User: The target is a CheY-like chemotaxis protein from Novispirillum itersonii, possibly just one domain of it, and the binder is a nanobody.

Target sequence: MTHRVLFVDDEKNVLSALRRTFHSDFLVETAGNAPEALKKFMAGEVFAVTITDMDMPGVTGRQLVQQIRRIAPWTARIILTGKPSIDTATEMLANDEIYRYLLKPSSPEKLREAIQEGIQWHIAKVEELGGINPGIILSSVRDLMPGDEITADVVSTQGNVLVRRGSIADAATIDALRRLEEAGRLITRVPVRRFS

Starting nanobody: QVQLVETGGGLVQAGGSLRLSCAASGNIEDFLAGGWYRQAPGKQRELVAAILFFGFTLYADSVQGRFTISRDNAKNAVYLQMNSLTPEDTAVYFCNARAANRGRGGAIEYYWGQGTQVTVSS

The two are predicted to dock like this:
């Protein structure tokens, strides 16, 4: 099962290493700072999990997760920090700013497990919200309907963009996506805007 | 029902300036974010600028330093100042607002304007 995961860190080498480590597990996206990450959300991209460094210049990881909570409540939010604070962690968890607070360094195994649990949190949150918010639904390929606006790129297991963000789904496109899913070349949920 | 209305579009020469306005017809409670998006013929709608809950602003790389987004809370209006315009800025510009729906457990309500044409001639 392939979900989109966003890593946010101001160190390019860290992002490169994370991408190499997890590219076969998840659809990995990266951002070098909080404004870059927020632009992805504001452009309509949907992430199951965002993992962010706490200490970034300008907009901090805490400010980032506070914004994500408001504009994308379906996204699991994980802080990864080299400078832990019990008081800060307790506050952020109690205020529902984050799903999880992790220490740097974390082994790839521990981080993979945290992301997989975050994906389950995301799935449960989408059910609790009744979908991804008014006009945006996280649909299975089977449940796509003609007229749905696709709000994030639909990517195959091989990395090919099959449908671009902003496309209106038609019957032919839906049938093609279903065939790819049946062949195991597409394993994902599709964020759509559906008028009701 | 809240409606968003864009004004300020039009034809301008390259190097010129325009100021777009987006006004809500009613009150938008629990404002989360406002934004300007644009769509050129045959292209996908793209984010141009956004202003978030804390007043934090975001810009597409192609407009950074030339465009400025702002909000007037008292007037329920969002503005886009566009300077140093080029033909590549030609598009229909749409404003958007996002608000929390308190009655649906934090669901987000989206409001879109109908768009205003901006045409930049060489």

Where is the site?

Model: It spans the target's helical residues P35, L38, K39, F41, M42, A43, Q66, Q67, R69, R70, I71 and L129, and loop residues V59, P73, W74 and N133 to G135. Numbering runs sequentially along each chain, without an antibody scheme. All structures and outcomes here are computed predictions, not assay results. Each trial is compared with the parent, the best design so far.

User: What does L52F do in the binder's CDR2?

Model: It is predicted to be deleterious. L52 rests against the target's L38, M42 and Q67, whereas the F52 variant cannot be placed reliably. The ring may be too bulky for that space.

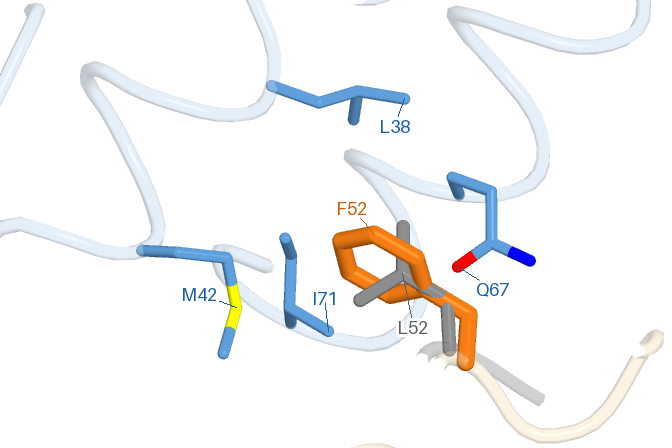
L52F near the target's L38, M42, Q67 and I71, with the old side chain gray, the new one orange and target residues blue. Dashes in these pictures mark polar contacts in a single prediction; a bond that most other predictions lack is treated as absent in the text.

User: And Y110L, in CDR3?

Model: That is a large predicted loss, again with an uncertain binding position. Y110 only grazes the target's W74 and P134, so its contacts do not explain the size of the effect.

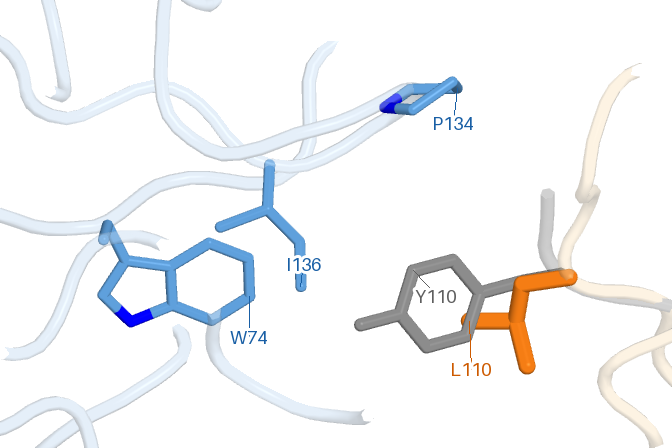
Y110L near the target's W74, P134 and I136.

User: What about L32V in CDR1 with N101S in CDR3?

Model: The pair gives a predicted gain and becomes the parent. L32 lies against the target's R70, while the shorter V32 meets both R70 and I71. The binder shifts, and its I108 leaves the target's I71 and W74. Neither N101 nor S101 touches the target consistently, but the mutations come together, so neither can take the credit.

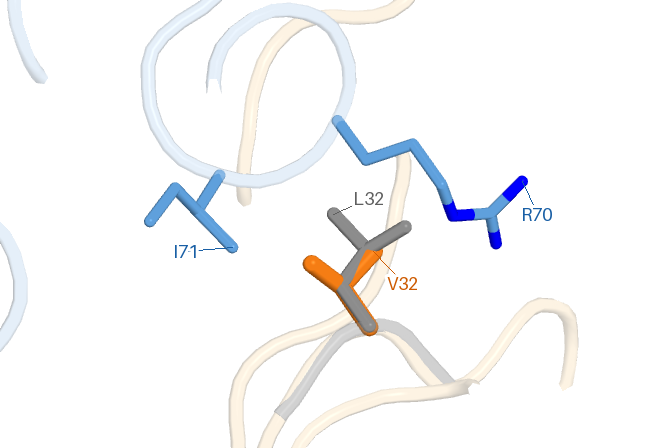
L32V beside the target's R70 and I71.

User: How does G105A fare in CDR3?

Model: It is predicted to be neutral and is not kept. Glycine and alanine both just brush the target's L129. As the pose moves, the binder's I108 regains the target's I71 and its W112 meets R193, but its R45 also approaches that like-charged arginine. These effects may cancel.

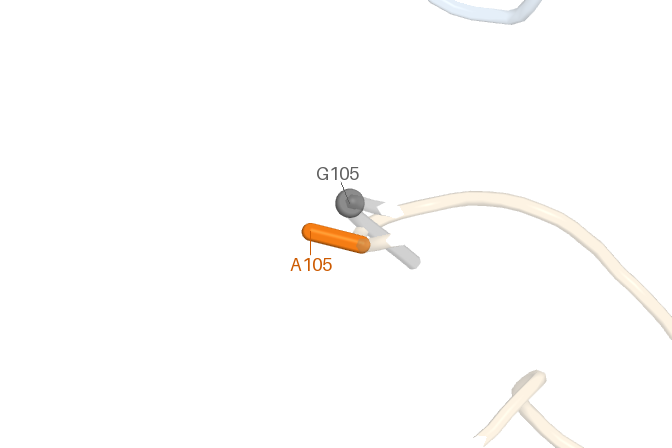
G105A, with no target residue close enough to be drawn.

User: What happens with A33F in CDR1?

Model: The result is a large predicted loss. The small A33 sits directly against the target's M42, and with phenylalanine no dependable pose emerges. There is probably little room beside that methionine.

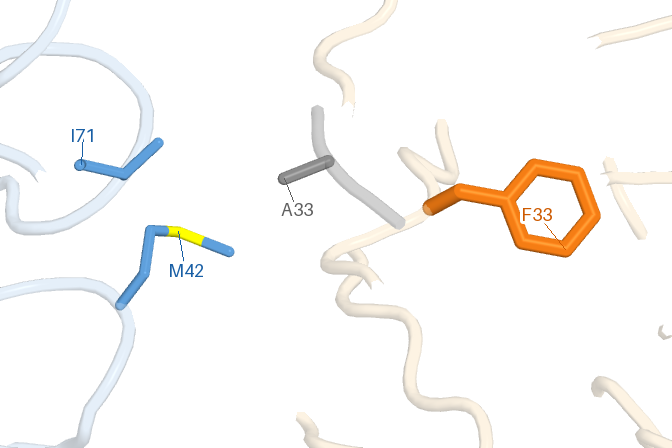
A33F beside the target's M42 and I71.

User: And R104E, in CDR3?

Model: This mutation is predicted to be beneficial and joins the parent. R104 hardly reaches the target's L129, whereas E104 lies against the target's R69 and R70 and forms salt bridges with them. Reversing the charge appears to suit this positive patch.

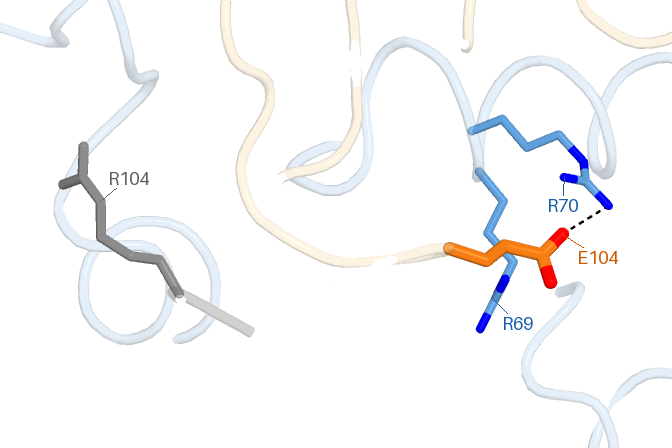
R104E beside the target's R69 and R70.

User: What does R98M do in CDR3?

Model: It brings a large predicted loss. R98 packs against the target's M42 and hydrogen bonds to its backbone. Methionine keeps the packing, but its side chain cannot donate that bond, which is the likely cost. The binder's L52 also loses M42 and its L47 loses K39, while new contacts with the target's Q67 and P35 do not compensate.

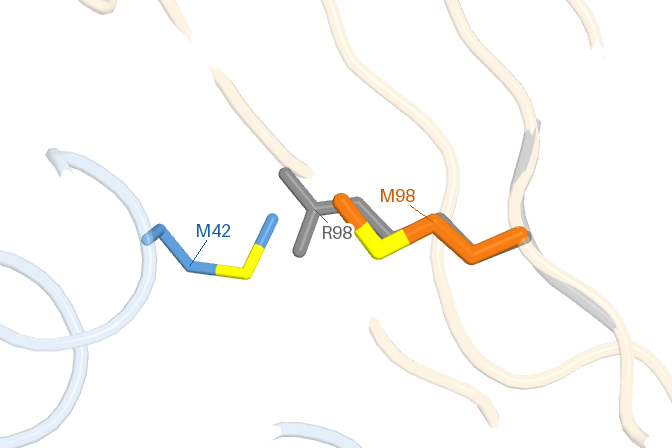
R98M beside the target's M42.

User: How about E104I?

Model: Isoleucine is predicted to be deleterious. The salt bridges to the target's R69 and R70 vanish, and I104 finds no lasting contact. The binder moves, taking its L47 off the target's K39. A nonpolar side chain seems a poor substitute for the charge.

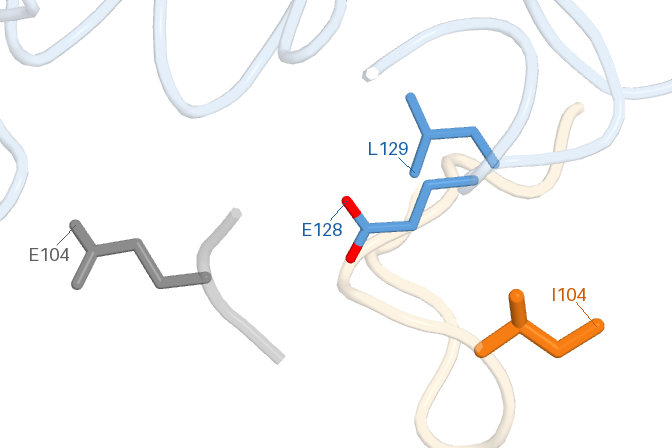
E104I with the target's E128 and L129.

User: And G105D?

Model: That is a predicted loss. G105 skims the target's R69, P73 and L129, and aspartate skims only L129, forming no salt bridge. The binder's F56 and I108 actually gain packing, so the contacts offer no clear explanation.

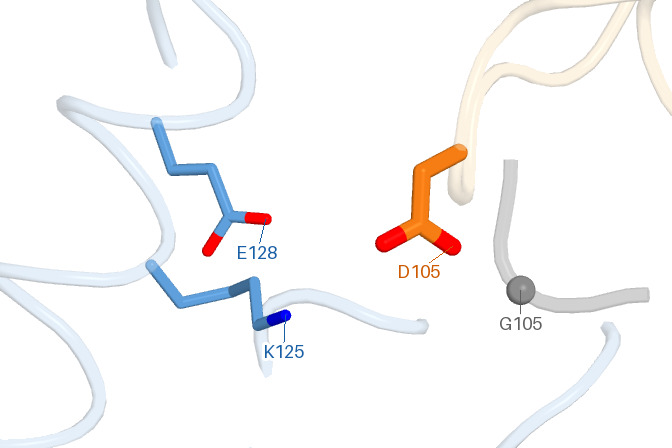
G105D with the target's K125 and E128.

User: What does Y110L do in the current parent?

Model: It is predicted to be deleterious. Y110 now lies against the target's N133, P134 and I136, which leucine only grazes. The pose shifts, and despite new contacts with the target's Q67 and P35, the binder loses R98's hydrogen bond to M42 and I108's packing on P73. The broad ring may help seat CDR3.

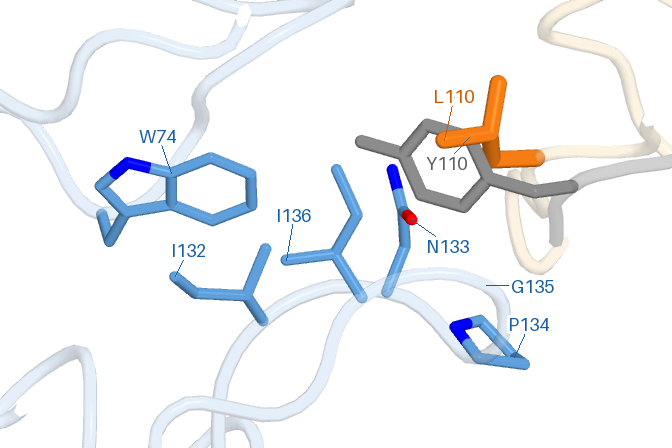
Y110L near the target's W74 and I132 to I136.

User: What about E104M?

Model: Methionine gives a predicted loss. Like isoleucine, it gives up the salt bridges to the target's R69 and R70 and makes no stable contact, although the binder's F53 meets the target's Q67 in the shifted pose. Since both branched and flexible nonpolar residues fall short, charge is probably what counts.

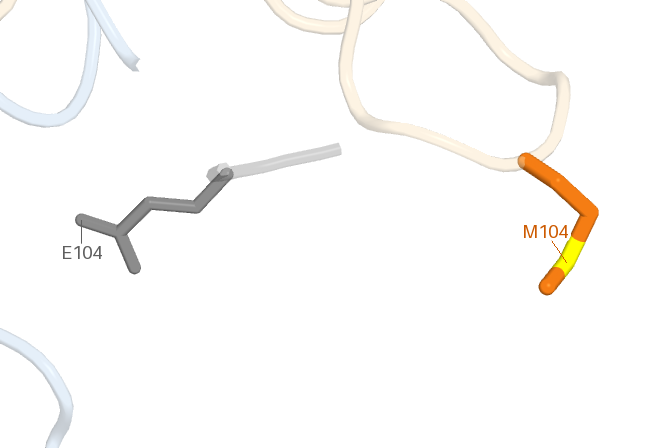
E104M, with no target residue close enough to be drawn.

User: And R98K together with Y110V?

Model: Together they are predicted to be deleterious. K98 still touches the target's M42 but lacks arginine's hydrogen bond, and V110 merely brushes the N133 loop that tyrosine rests on. The binder shifts, gaining packing on the target's Q67 and P35 while its L47 leaves K39. This trial cannot divide the cost between the mutations.

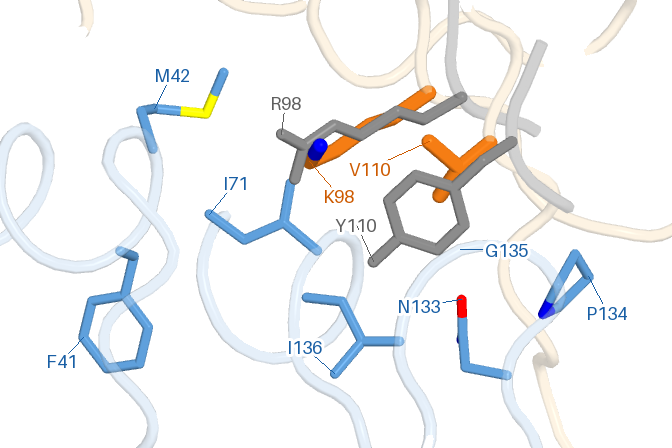
R98K and Y110V near the target's F41, M42, I71 and N133 to I136.

User: What about F56W with L58F, in CDR2?

Model: The combination is a large predicted loss. In the parent, F56 covers the target's L38 and V59, and L58 covers P35, L38 and K39. With both enlarged, the binder has no reliable placement. Crowding is plausible, though either mutation could be responsible.

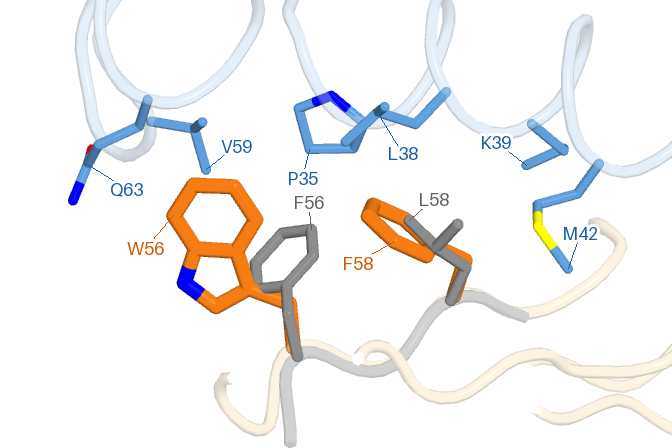
F56W and L58F near the target's P35, L38, K39, M42, V59 and Q63.

User: How does F56I fare?

Model: It yields a predicted gain and is carried forward. Isoleucine keeps phenylalanine's contact with the target's V59 and trades L38 for Q67. The pose adjusts, and the binder's I108 packs against the target's I71 again. A compact hydrophobic side chain may let the surfaces settle together better.

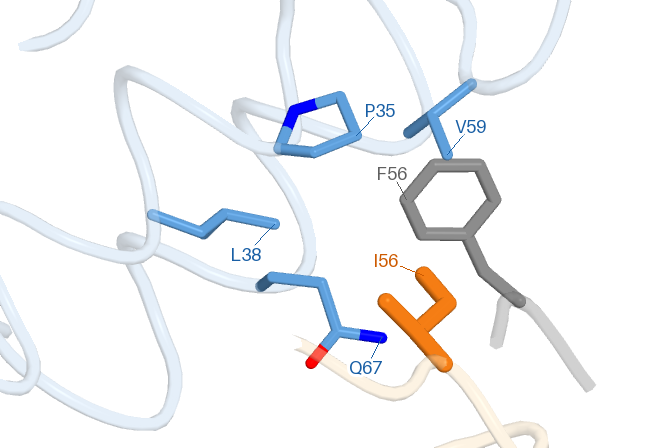
F56I near the target's P35, L38, V59 and Q67.

User: What does R98M do with I56 in place?

Model: It is predicted to be deleterious. M98 packs against the target's I71 as well as M42, but arginine's hydrogen bond to M42 is gone, as is the backbone bond from the binder's F53 to the target's Q67. Extra nonpolar contact apparently cannot replace them.

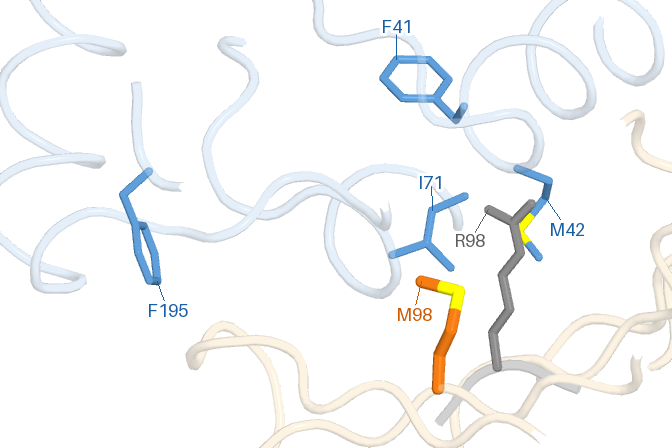
R98M near the target's F41, M42, I71 and F195.

User: And R98M combined with G103R in CDR3?

Model: That pair produces a large predicted loss. M98 again touches the target's M42 without the hydrogen bond, and neither G103 nor R103 makes a persistent contact. The binder shifts, gaining packing on the target's Q66 and L38 but losing E104's salt bridges. R98M alone costs less in this parent, so G103R seems to add harm, perhaps by altering the loop next to E104.

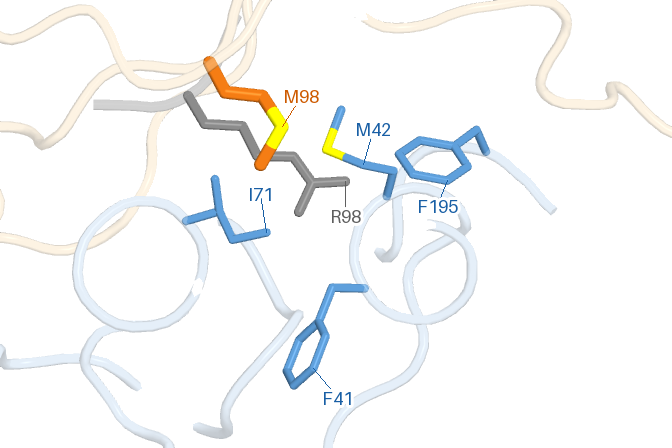
R98M with the target's F41, M42, I71 and F195.

User: What about R98K alone?

Model: Lysine also means a large predicted loss. It keeps the packing against the target's M42 but not the hydrogen bond, and the pose moves so that the binder's E104 parts from the target's R69 and R70. Positive charge seems insufficient; the reach and shape of arginine's guanidinium group probably matter.

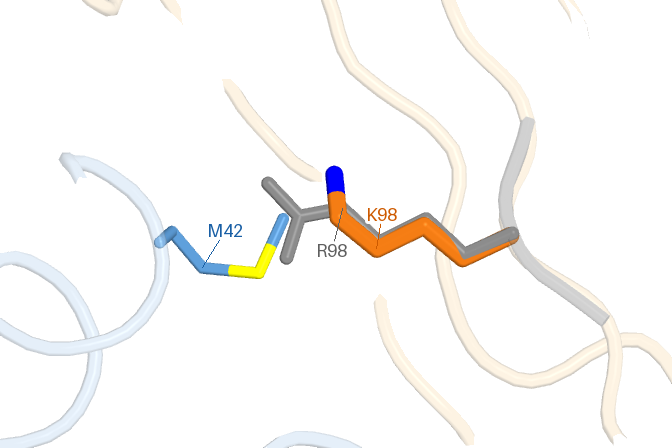
R98K beside the target's M42.

User: Which design is best overall?

Model: The one carrying L32V, N101S, R104E and F56I. It shows a large predicted gain over the start, and its interface is modelled with confidence.

Final nanobody: QVQLVETGGGLVQAGGSLRLSCAASGNIEDFVAGGWYRQAPGKQRELVAAILFFGITLYADSVQGRFTISRDNAKNAVYLQMNSLTPEDTAVYFCNARAASRGEGGAIEYYWGQGTQVTVSS

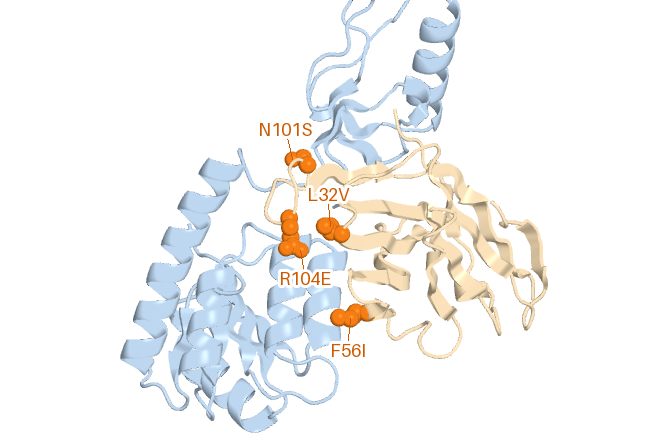
The final complex, with the target pale blue, the binder pale orange and side chains that differ from the start as orange spheres.

User: What does this target want from a binder?

Model: The predictions favor a snug fit around the target's M42. The binder's A33, L47, A50 and L52 surround it, while Y37 and R98 hydrogen bond to its backbone. Arginine is preferred at binder position 98, where methionine and lysine both lose that bond.

The target's R69 and R70 favor a negative partner at binder position 104, with V32 and F53 also resting on R70. Binder position 56 does better with isoleucine than phenylalanine against the target's V59, and position 110 does better with tyrosine than leucine along the N133 loop. The binder's L58, Y59 and D61 engage the target's K39, and its I108 covers I71 and P73, though these roles are not tested individually.

The predictions argue against aromatic rings at binder positions 33 and 52, enlarging 56 and 58 together, nonpolar replacements for E104, aspartate at 105, and any change that sacrifices R98's hydrogen bond.